# Antibody Fv substitutions at the interface with KhpA

## The starting interface

The starting design was an antibody Fv modelled against the bacterial RNA-binding protein KhpA. It sat across a target loop, the flanking helices and a neighbouring strand.

Target sequence: MEDLLNTLIEPLVSDIKKIAIKRQEQEGGIKFTVNVPKEDIAKVIGKEGKMVKAIKNLLKIRAVKENKFVTLEIEEA

Starting design: VH: EVQLVQSGAEVKKPGSSVKVSCKASGGTSNEYTLSWVRQAPGQGLEWMGGILFEFNFKNYAQKFQGRVTITADESTSTAYMELSSLRSEDTAVYYCARQDDDENTPPSWGQGTLVTVSS VL: NFMLTQPHSVSESPGKTVTISCTRSSGSIIGDSVYWYQQRPGSAPTTVIYRHDKRPSGVPDRFSGSIDSSSNSASLTISGLKTEDEADYYCQSYDDDLPNYVFGGGTKLTVL

A model of the two together, with the target as the first chain:
């Protein structure tokens, strides 16, 4: 799942090396927290939050294949 | 369909803080944005900040950065806005506004909370 | 980052049609949803148009919303004006970059 998240975020940001993804194991699932630089945060969130929702929906498809729930949080660096 | 009910009017002294609540009823989804908007007497609507609840993403208008904190309590369906270091120019009606991701749901507004800052 | 500019006031006679403009200063008006709110004196805003041109249940069909890419503007049109339509009207859209609200300055509609 982390590999997919990196793949989806890479084209949205100016420098993928500045993106930090924290993975936390939780009961029944995985929580991802993505730390995004200020200059890139808007592209990751998208207009009306549509981009980040699309990213989560794709993660959910992968999570179903692994029998896990996924939570996605976004924070500004 | 979603009703937003805000806490009652408050009178505050300069330098203090105020915390306004906004309780939602009728909604079952966490897929929404909740914004705080204020209106000083005789003035237009001014966006203060909001929360994209599903992703715990908060954003604030630059004018209020450092003075405003937006929080939410999912268990009670209640959002909060706290404004610190109050000044007389913060006297206004404070509104919460909710927009669900569902394209067929119009935005909902709370009834407003009058905050009066006077010495 | 950008502004939404509305006329400060408009007036028109009962039964006539008025159009309130909302011009975006930069970025495309088409790219972000536009909302229209009615506010009567002493009351909270209520939604009359959402997502460019949709009407909430209970809003009369004489209220309509449109966008015009050539002028980079949105419009609220109210036909068959009634005295009860006298109110302040605000347009709202989103920042290009973030899900932040941007409000127009408001338009006072007088029905004479």
């Amino acid at each position: 799942m982390e590999d997919l998240l990196n793949t989806l975020i890479e084209p949205l940001v100016s420098d993928i090396k500045k993106i930090a993804i924290k993975r936390q194991e939780q009961e029944g699932g995985i929580k991802f927290t993505v730390n995004v630089p200020k200059e890139d945060i808007a592209k990751v969130i998208g207009k009306e939050g549509k981009m980040v929702k699309a990213i989560k929906n794709l993660l959910k498809i992968r999570a179903v294949k692994e029998n896990k729930f996924v939570t996605l949080e976004i924070e500004e660096a | 369909e979603v009703q937003l009910v805000q806490s009652g009017a408050e009178v505050k002294k300069p330098g203090s803080s105020v915390k306004v609540s906004c309780k939602a009823s009728g909604g079952t989804s966490n897929e929404y944005t909740l914004s705080w908007v204020r209106q000083a007497p005789g003035q237009g609507l001014e966006w203060m900040g909001g929360i994209l609840f599903e992703f715990n993403f908060k954003n604030y208008a630059q004018k209020f950065q450092g003075r405003v904190t937006i929080t939410a309590d999912e268990s009670t369906s209640t959002a909060y806005m706290e404004l610190s270091s109050l000044r007389s120019e913060d006297t206004a009606v404070y509104y919460c506004a909710r927009q669900d991701d569902d394209e067929n749901t119009p935005p909902s507004w709370g009834q407003g909370t009058l905050v009066t800052v006077s010495s | 980052n950008f502004m939404l500019t509305q006329p400060h006031s408009v007036s028109e006679s009962p039964g006539k049609t008025v159009t309130i403009s909302c011009t975006r200063s930069s970025g495309s008006i088409i790219g972000d949803s536009v909302y229209w709110y009615q506010q009567r004196p002493g009351s909270a805003p209520t939604t009359v148009i959402y997502r460019h041109d949709k009407r909430p249940s209970g809003v009369p069909d004489r209220f309509s919303g449109s966008i015009d890419s050539s002028s980079n503007s949105a419009s609220l049109t109210i036909s068959g004006l009634k005295t009860e339509d006298e109110a302040d009207y605000y347009c709202q859209s989103y920042d290009d970059d973030l899900p932040n609200y941007v409000f127009g300055g408001g338009t006072k509609l007088t029905v004479l």

Every structure and binding outcome here came from computational prediction, and none was measured. Residues are numbered sequentially along each chain, not by an antibody scheme.

VH covered the strand and the helical surface beside it. In CDR-H2, VH F55 lay against target V52, K53, K56 and L72, and its backbone hydrogen-bonded to that of target I74. VH N56 touched target E73, and VH F57 covered target I41 and I45. VH E54 formed a salt bridge with target K56, while VH E31 and D101 paired with target K53.

VL faced the loop. VL S33, R51 and Y94 surrounded target E48, and VL D32 met target K47. In CDR-L3, VL D97 and L98 rested on target A42, and VL P99 on target I45.

## CDR-H2, CDR-L3 and the target helices

The first candidate combined VH E54I, VH N56M and VL R51N. Of the two, parent and candidate, the better predicted binder was the parent by a wide margin. In the parent, VH E54 and VL R51 had formed salt bridges with target K56 and E48 respectively, and VH N56 had touched target E73. The candidate could not be placed reliably, so its contacts were unknown. Removing complementary charges from both chains was a plausible cause.

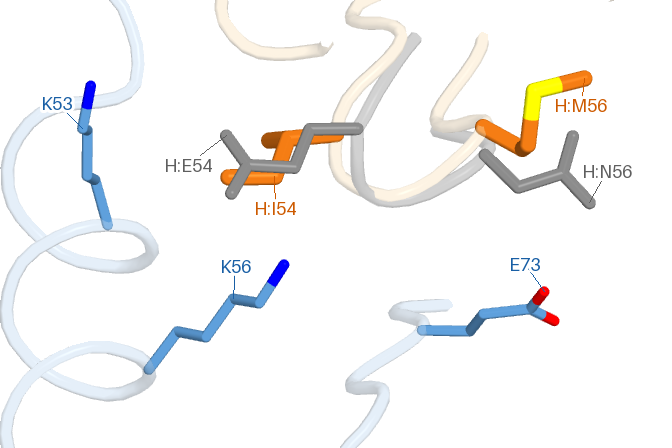
VH E54I and N56M, laid onto the parent's pose near target K53, K56 and E73, with old side chains in gray, new ones in orange and target residues in blue. The close-ups each come from a single predicted structure, whose polar contacts are dashed; the text counts only contacts that most of the models share.

When VH F57W, VL R51E and VL L98I were introduced into the starting design, binding was predicted to weaken. VH W57 still covered target I41 and I45 and also reached target E76, and VH E31 gained a salt bridge with target K56. However, the charge reversal at VL 51 removed the pairing with target E48, and VL I98 lost hold of target A42. The VL losses may have outweighed the VH gains.

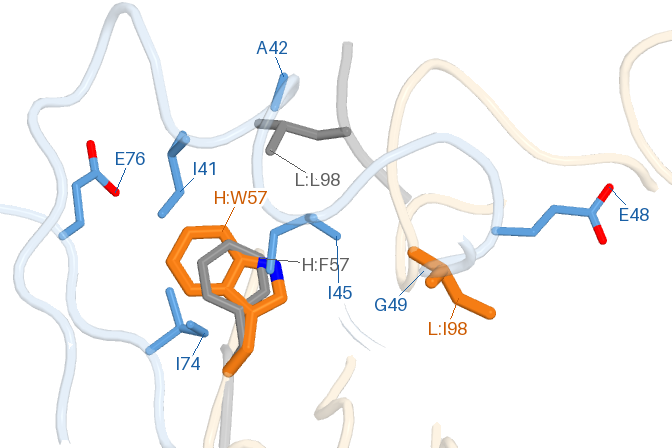
VH F57W and VL L98I, with target residues including I41, A42, I45 and E76.

The candidate carrying VH E54R, VL D97L and VL P99L showed greatly reduced predicted binding. It had no dependable pose, which left open whether the leucines could take over the old contacts with target A42 and I45. Arginine put a positive charge where VH E54 had paired with target K56, so repulsion was a reasonable, though unisolated, explanation.

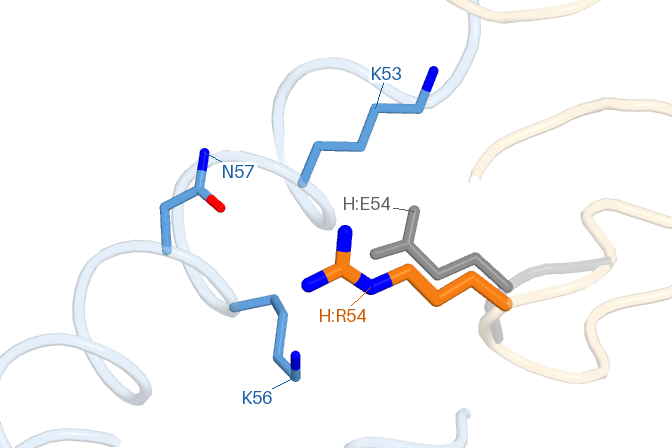
VH E54R beside target K53, K56 and N57.

The model estimated that VL G31D, L98K and P99I together boosted binding. VL P99 had contacted only target I45, whereas the branched isoleucine spread across the nonpolar patch of target I41, A42 and I45. VL D31 made a backbone hydrogen bond with target K47, which glycine had only grazed. These gains apparently made up for VL K98 giving up the contact with target A42. This candidate became the parent.

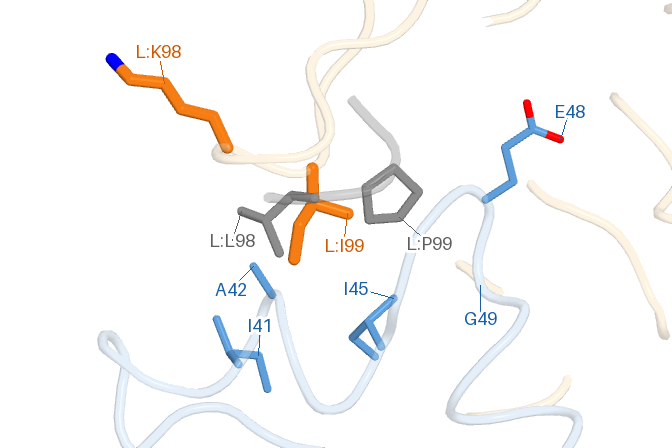
VL P99I and L98K, with target I41, A42, I45, E48 and G49.

VH E54D with VH N56S was predicted to weaken binding. In the new parent, VH E54 lay along target K53 and K56 and formed salt bridges with both. Aspartate, a methylene shorter, kept only the bridge to target K56. VH S56 stayed against target E73 and added a hydrogen bond to it, so the acid's lost reach seemed the likelier cause.

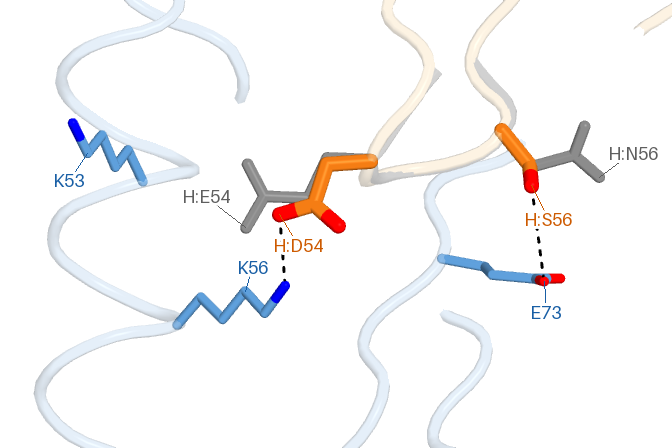
VH E54D and N56S beside target K53, K56 and E73.

Between the parent and a candidate with VH E103D, VL D31G and VL I99P, the predictions favored the parent. Neither acid at VH 103 held a lasting target contact. The VL reversions removed the backbone hydrogen bond with target K47 and shrank the coverage of the nonpolar patch to target I45 alone. VL D96 also came away from target K47. This supported the value of VL D31 and I99 without separating them.

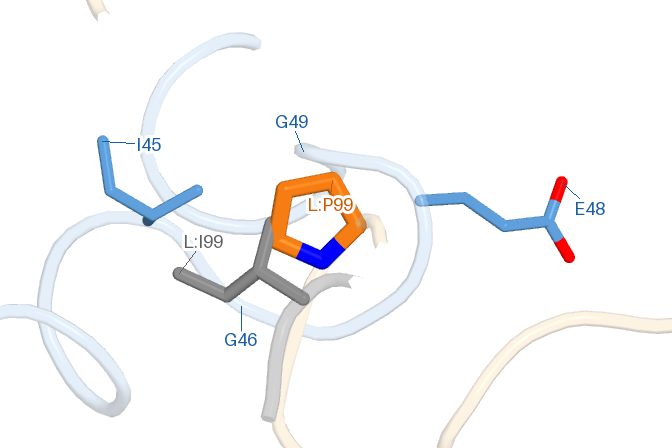
VL I99P near target I45, G46, E48 and G49, with the parent laid onto the candidate's pose.

With VH F55L and VL D31Y introduced, binding was expected to fall sharply. No trustworthy pose emerged. Leucine may have been a poor replacement for the flat ring lying among target V52, K53, K56 and L72. Tyrosine might equally have disturbed the place where VL D31 had hydrogen-bonded with target K47.

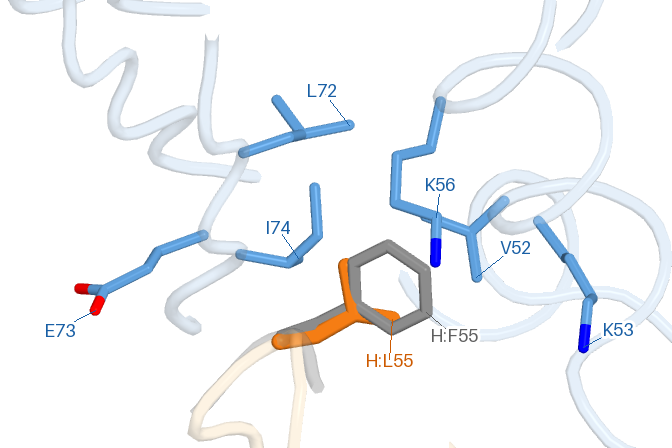
VH F55L among target V52, K53, K56, L72, E73 and I74.

The VH F57Y and VL D97G candidate showed essentially unchanged predicted binding. Tyrosine covered target I41, I45 and I74 as phenylalanine had, and VL 97 made only glancing contacts before and after. Nearby, VL D31 traded its backbone hydrogen bond with target K47 for a salt bridge, and VL S33 gained a backbone hydrogen bond with target E48. Against that, VL D32 approached the like charge of target E48, and VL I99 left target I41 and A42. The shifts may have cancelled out, and the parent was kept.

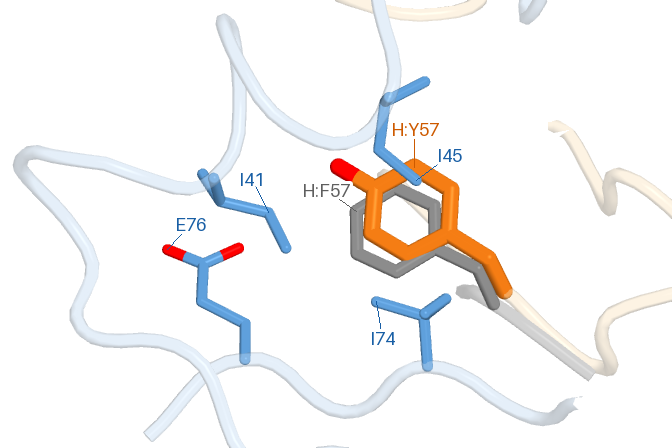
VH F57Y with target I41, I45, I74 and E76.

## The target's K47–E48 loop and helical lysines

By the model's estimate, VL D32N with VL D96E strengthened binding. VL D96 had simply rested against target K47, but the longer glutamate formed a salt bridge with it. VL 32 only brushed target K47 in either form, although asparagine removed a negative charge from the neighbourhood of target E48. VL S33 gained a backbone hydrogen bond with target E48, while VL Y94 settled against target K47 and bonded to the backbone of target E48. Both substitutions were carried forward in a new parent.

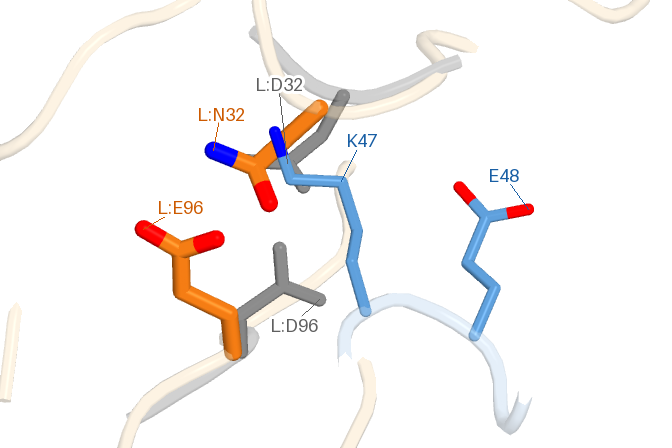
VL D96E and D32N beside target K47 and E48.

VH E54D together with VL E96D weakened modelled binding. Each kept its charge but shortened the side chain. VH D54 paired with target K56 but no longer with target K53, and VL D96 touched target K47 without a salt bridge. VL Y94 also lost its bond to the backbone of target E48, though VH D101 gained contact with target K53. Reach therefore seemed to matter as well as charge.

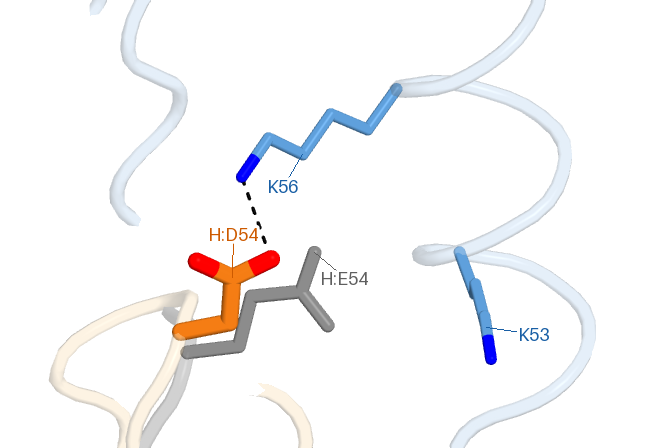
VH E54D beside target K53 and K56.

Of the parent and the candidate with VH F55V, VL Y94Q and VL E96V, the parent was by far the better predicted binder. VH V55 kept the backbone bond to target I74 but no longer reached target K53 or K56, and VH E54 lost its salt bridges to those lysines. VL Q94 merely skimmed target E48, where tyrosine had covered target K47 and E48. VL V96 touched target K47 but could not pair with its charge. Both ends of the interface suffered, so no single substitution could be blamed.

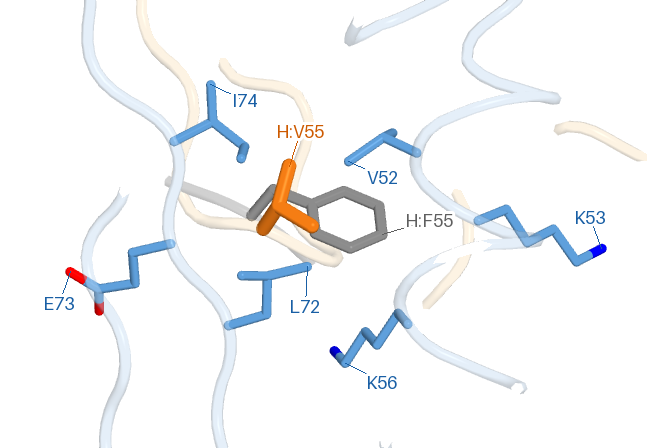
VH F55V among target V52, K53, K56, L72, E73 and I74.

When VH Q99K and VL S33N were introduced, binding was predicted to improve. VH Q99 had made no lasting contact, and lysine only just reached target E48, perhaps offering some electrostatic attraction. VL N33 still hydrogen-bonded to target E48, though without serine's backbone bond. VL Y35 gained a hydrogen bond to the same glutamate, and VH L52 met target I45. Meanwhile, VL Y94 lost its bond to the backbone of target E48, and VL R51 lost its salt bridge and sat near the like charge of target K50. These mixed changes did not clearly explain the gain. The candidate became the parent.

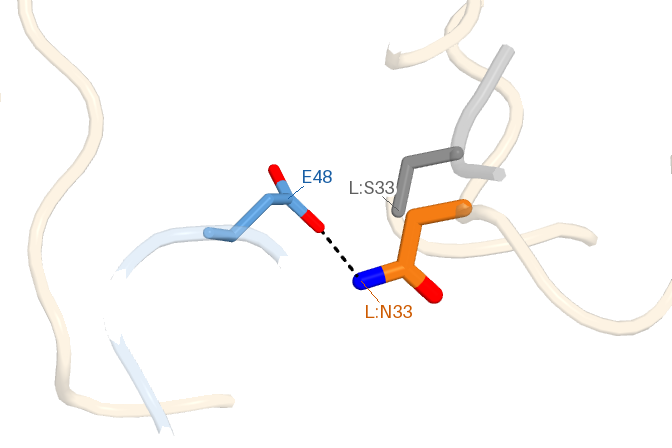
VL S33N beside target E48.

## Nonpolar contacts and their charged borders

The candidate with VH E31L, VL E96W and VL I99M showed reduced binding in the model. VL M99 covered target I41, A42 and I45 just as isoleucine had. VH L31 lay against target G49 and K53, and VL W96 against target G46 and K47, but each had replaced an acid that paired with the lysine. VH D101 also lost its salt bridge with target K53, while at target E48 the VL R51 bridge returned and the VL Y35 bond disappeared. Nonpolar contact with the lysines seemed a poor exchange for charge pairing.

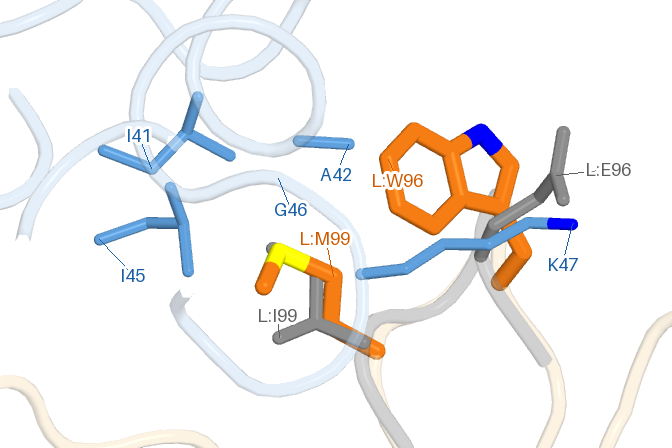
VL I99M and E96W, with target I41, A42, I45, G46 and K47.

The model estimated that VH L52N, VH E54M and VL N32D greatly diminished binding. The polar VH N52 gave up leucine's contact with target I45. VH M54 made only a backbone hydrogen bond with target K56, in place of glutamate's close contact and salt bridges with target K53 and K56. Side-chain contact with target I74 passed from VH F57 to VH F55, and VL 32 stayed at the fringe of target K47. The VH substitutions looked the likelier cause.

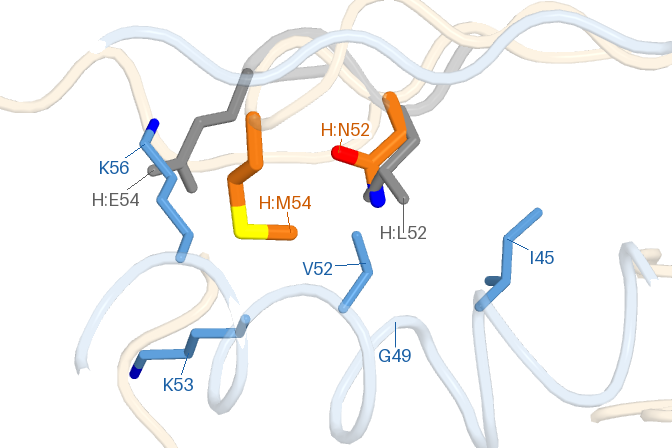
VH E54M and L52N, with target I45, G49, V52, K53 and K56.

VH F55W with VL N33R was predicted to weaken binding severely. Tryptophan kept phenylalanine's partners, but VH L52 came off target I45, and VH E54 no longer lay closely along target K53 and K56. The larger ring may have displaced its neighbours. VL R33 replaced the hydrogen bond to target E48 with a salt bridge, but also brought a positive charge near target K50. Either substitution could have been responsible, and neither was kept.

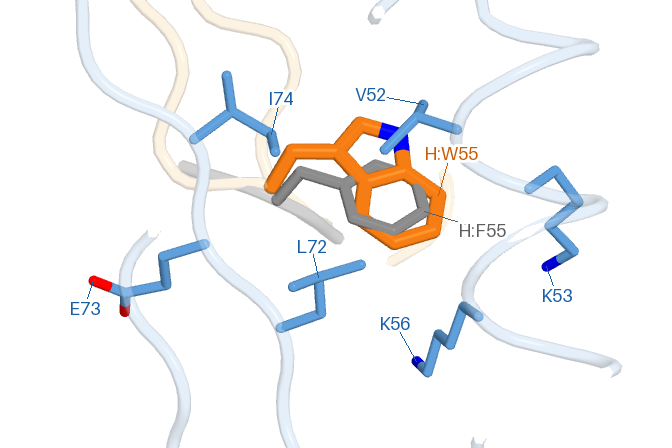
VH F55W among target V52, K53, K56, L72, E73 and I74.

## The whole interface

The best design overall carried VH Q99K and VL G31D, D32N, S33N, D96E, L98K and P99I. Its predicted binding was far better than that of the starting design, and its interface was modelled with confidence.

Final design: VH: EVQLVQSGAEVKKPGSSVKVSCKASGGTSNEYTLSWVRQAPGQGLEWMGGILFEFNFKNYAQKFQGRVTITADESTSTAYMELSSLRSEDTAVYYCARKDDDENTPPSWGQGTLVTVSS VL: NFMLTQPHSVSESPGKTVTISCTRSSGSIIDNNVYWYQQRPGSAPTTVIYRHDKRPSGVPDRFSGSIDSSSNSASLTISGLKTEDEADYYCQSYDEDKINYVFGGGTKLTVL

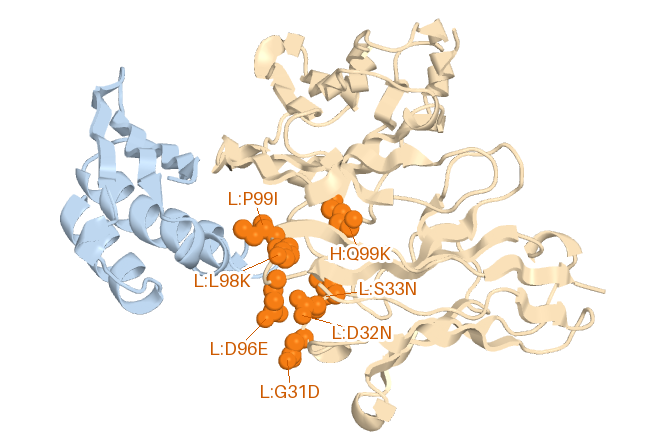
The whole final complex, with the target in pale blue, the binder in pale orange and side chains that differ from the start as orange spheres.

On VH, the predictions favored an aromatic centre bordered by acids. VH F55 sat between the target's helix and strand, and candidates with leucine, valine or tryptophan there all fared far worse, although each carried other substitutions. VH 57 appeared to accept phenylalanine or tyrosine over target I41, I45 and I74, with VH L52 alongside. Glutamate at VH 54 spanned target K53 and K56, supported by VH E31 and D101, and every candidate that replaced it fell behind its parent.

On VL, the predictions favored a sizeable nonpolar residue, isoleucine, at position 99 against target I41, A42 and I45. They also favored VL D31 and E96 at target K47, and neutral polar side chains around target E48, supplied by VL N33, Y35, Y94 and Y101. Because substitutions always came in groups, these preferences remained inferences. The changes to avoid were shortening, neutralizing or reversing the acids paired with the target's lysines, resizing VH F55, and probably adding positive charge beside target K50.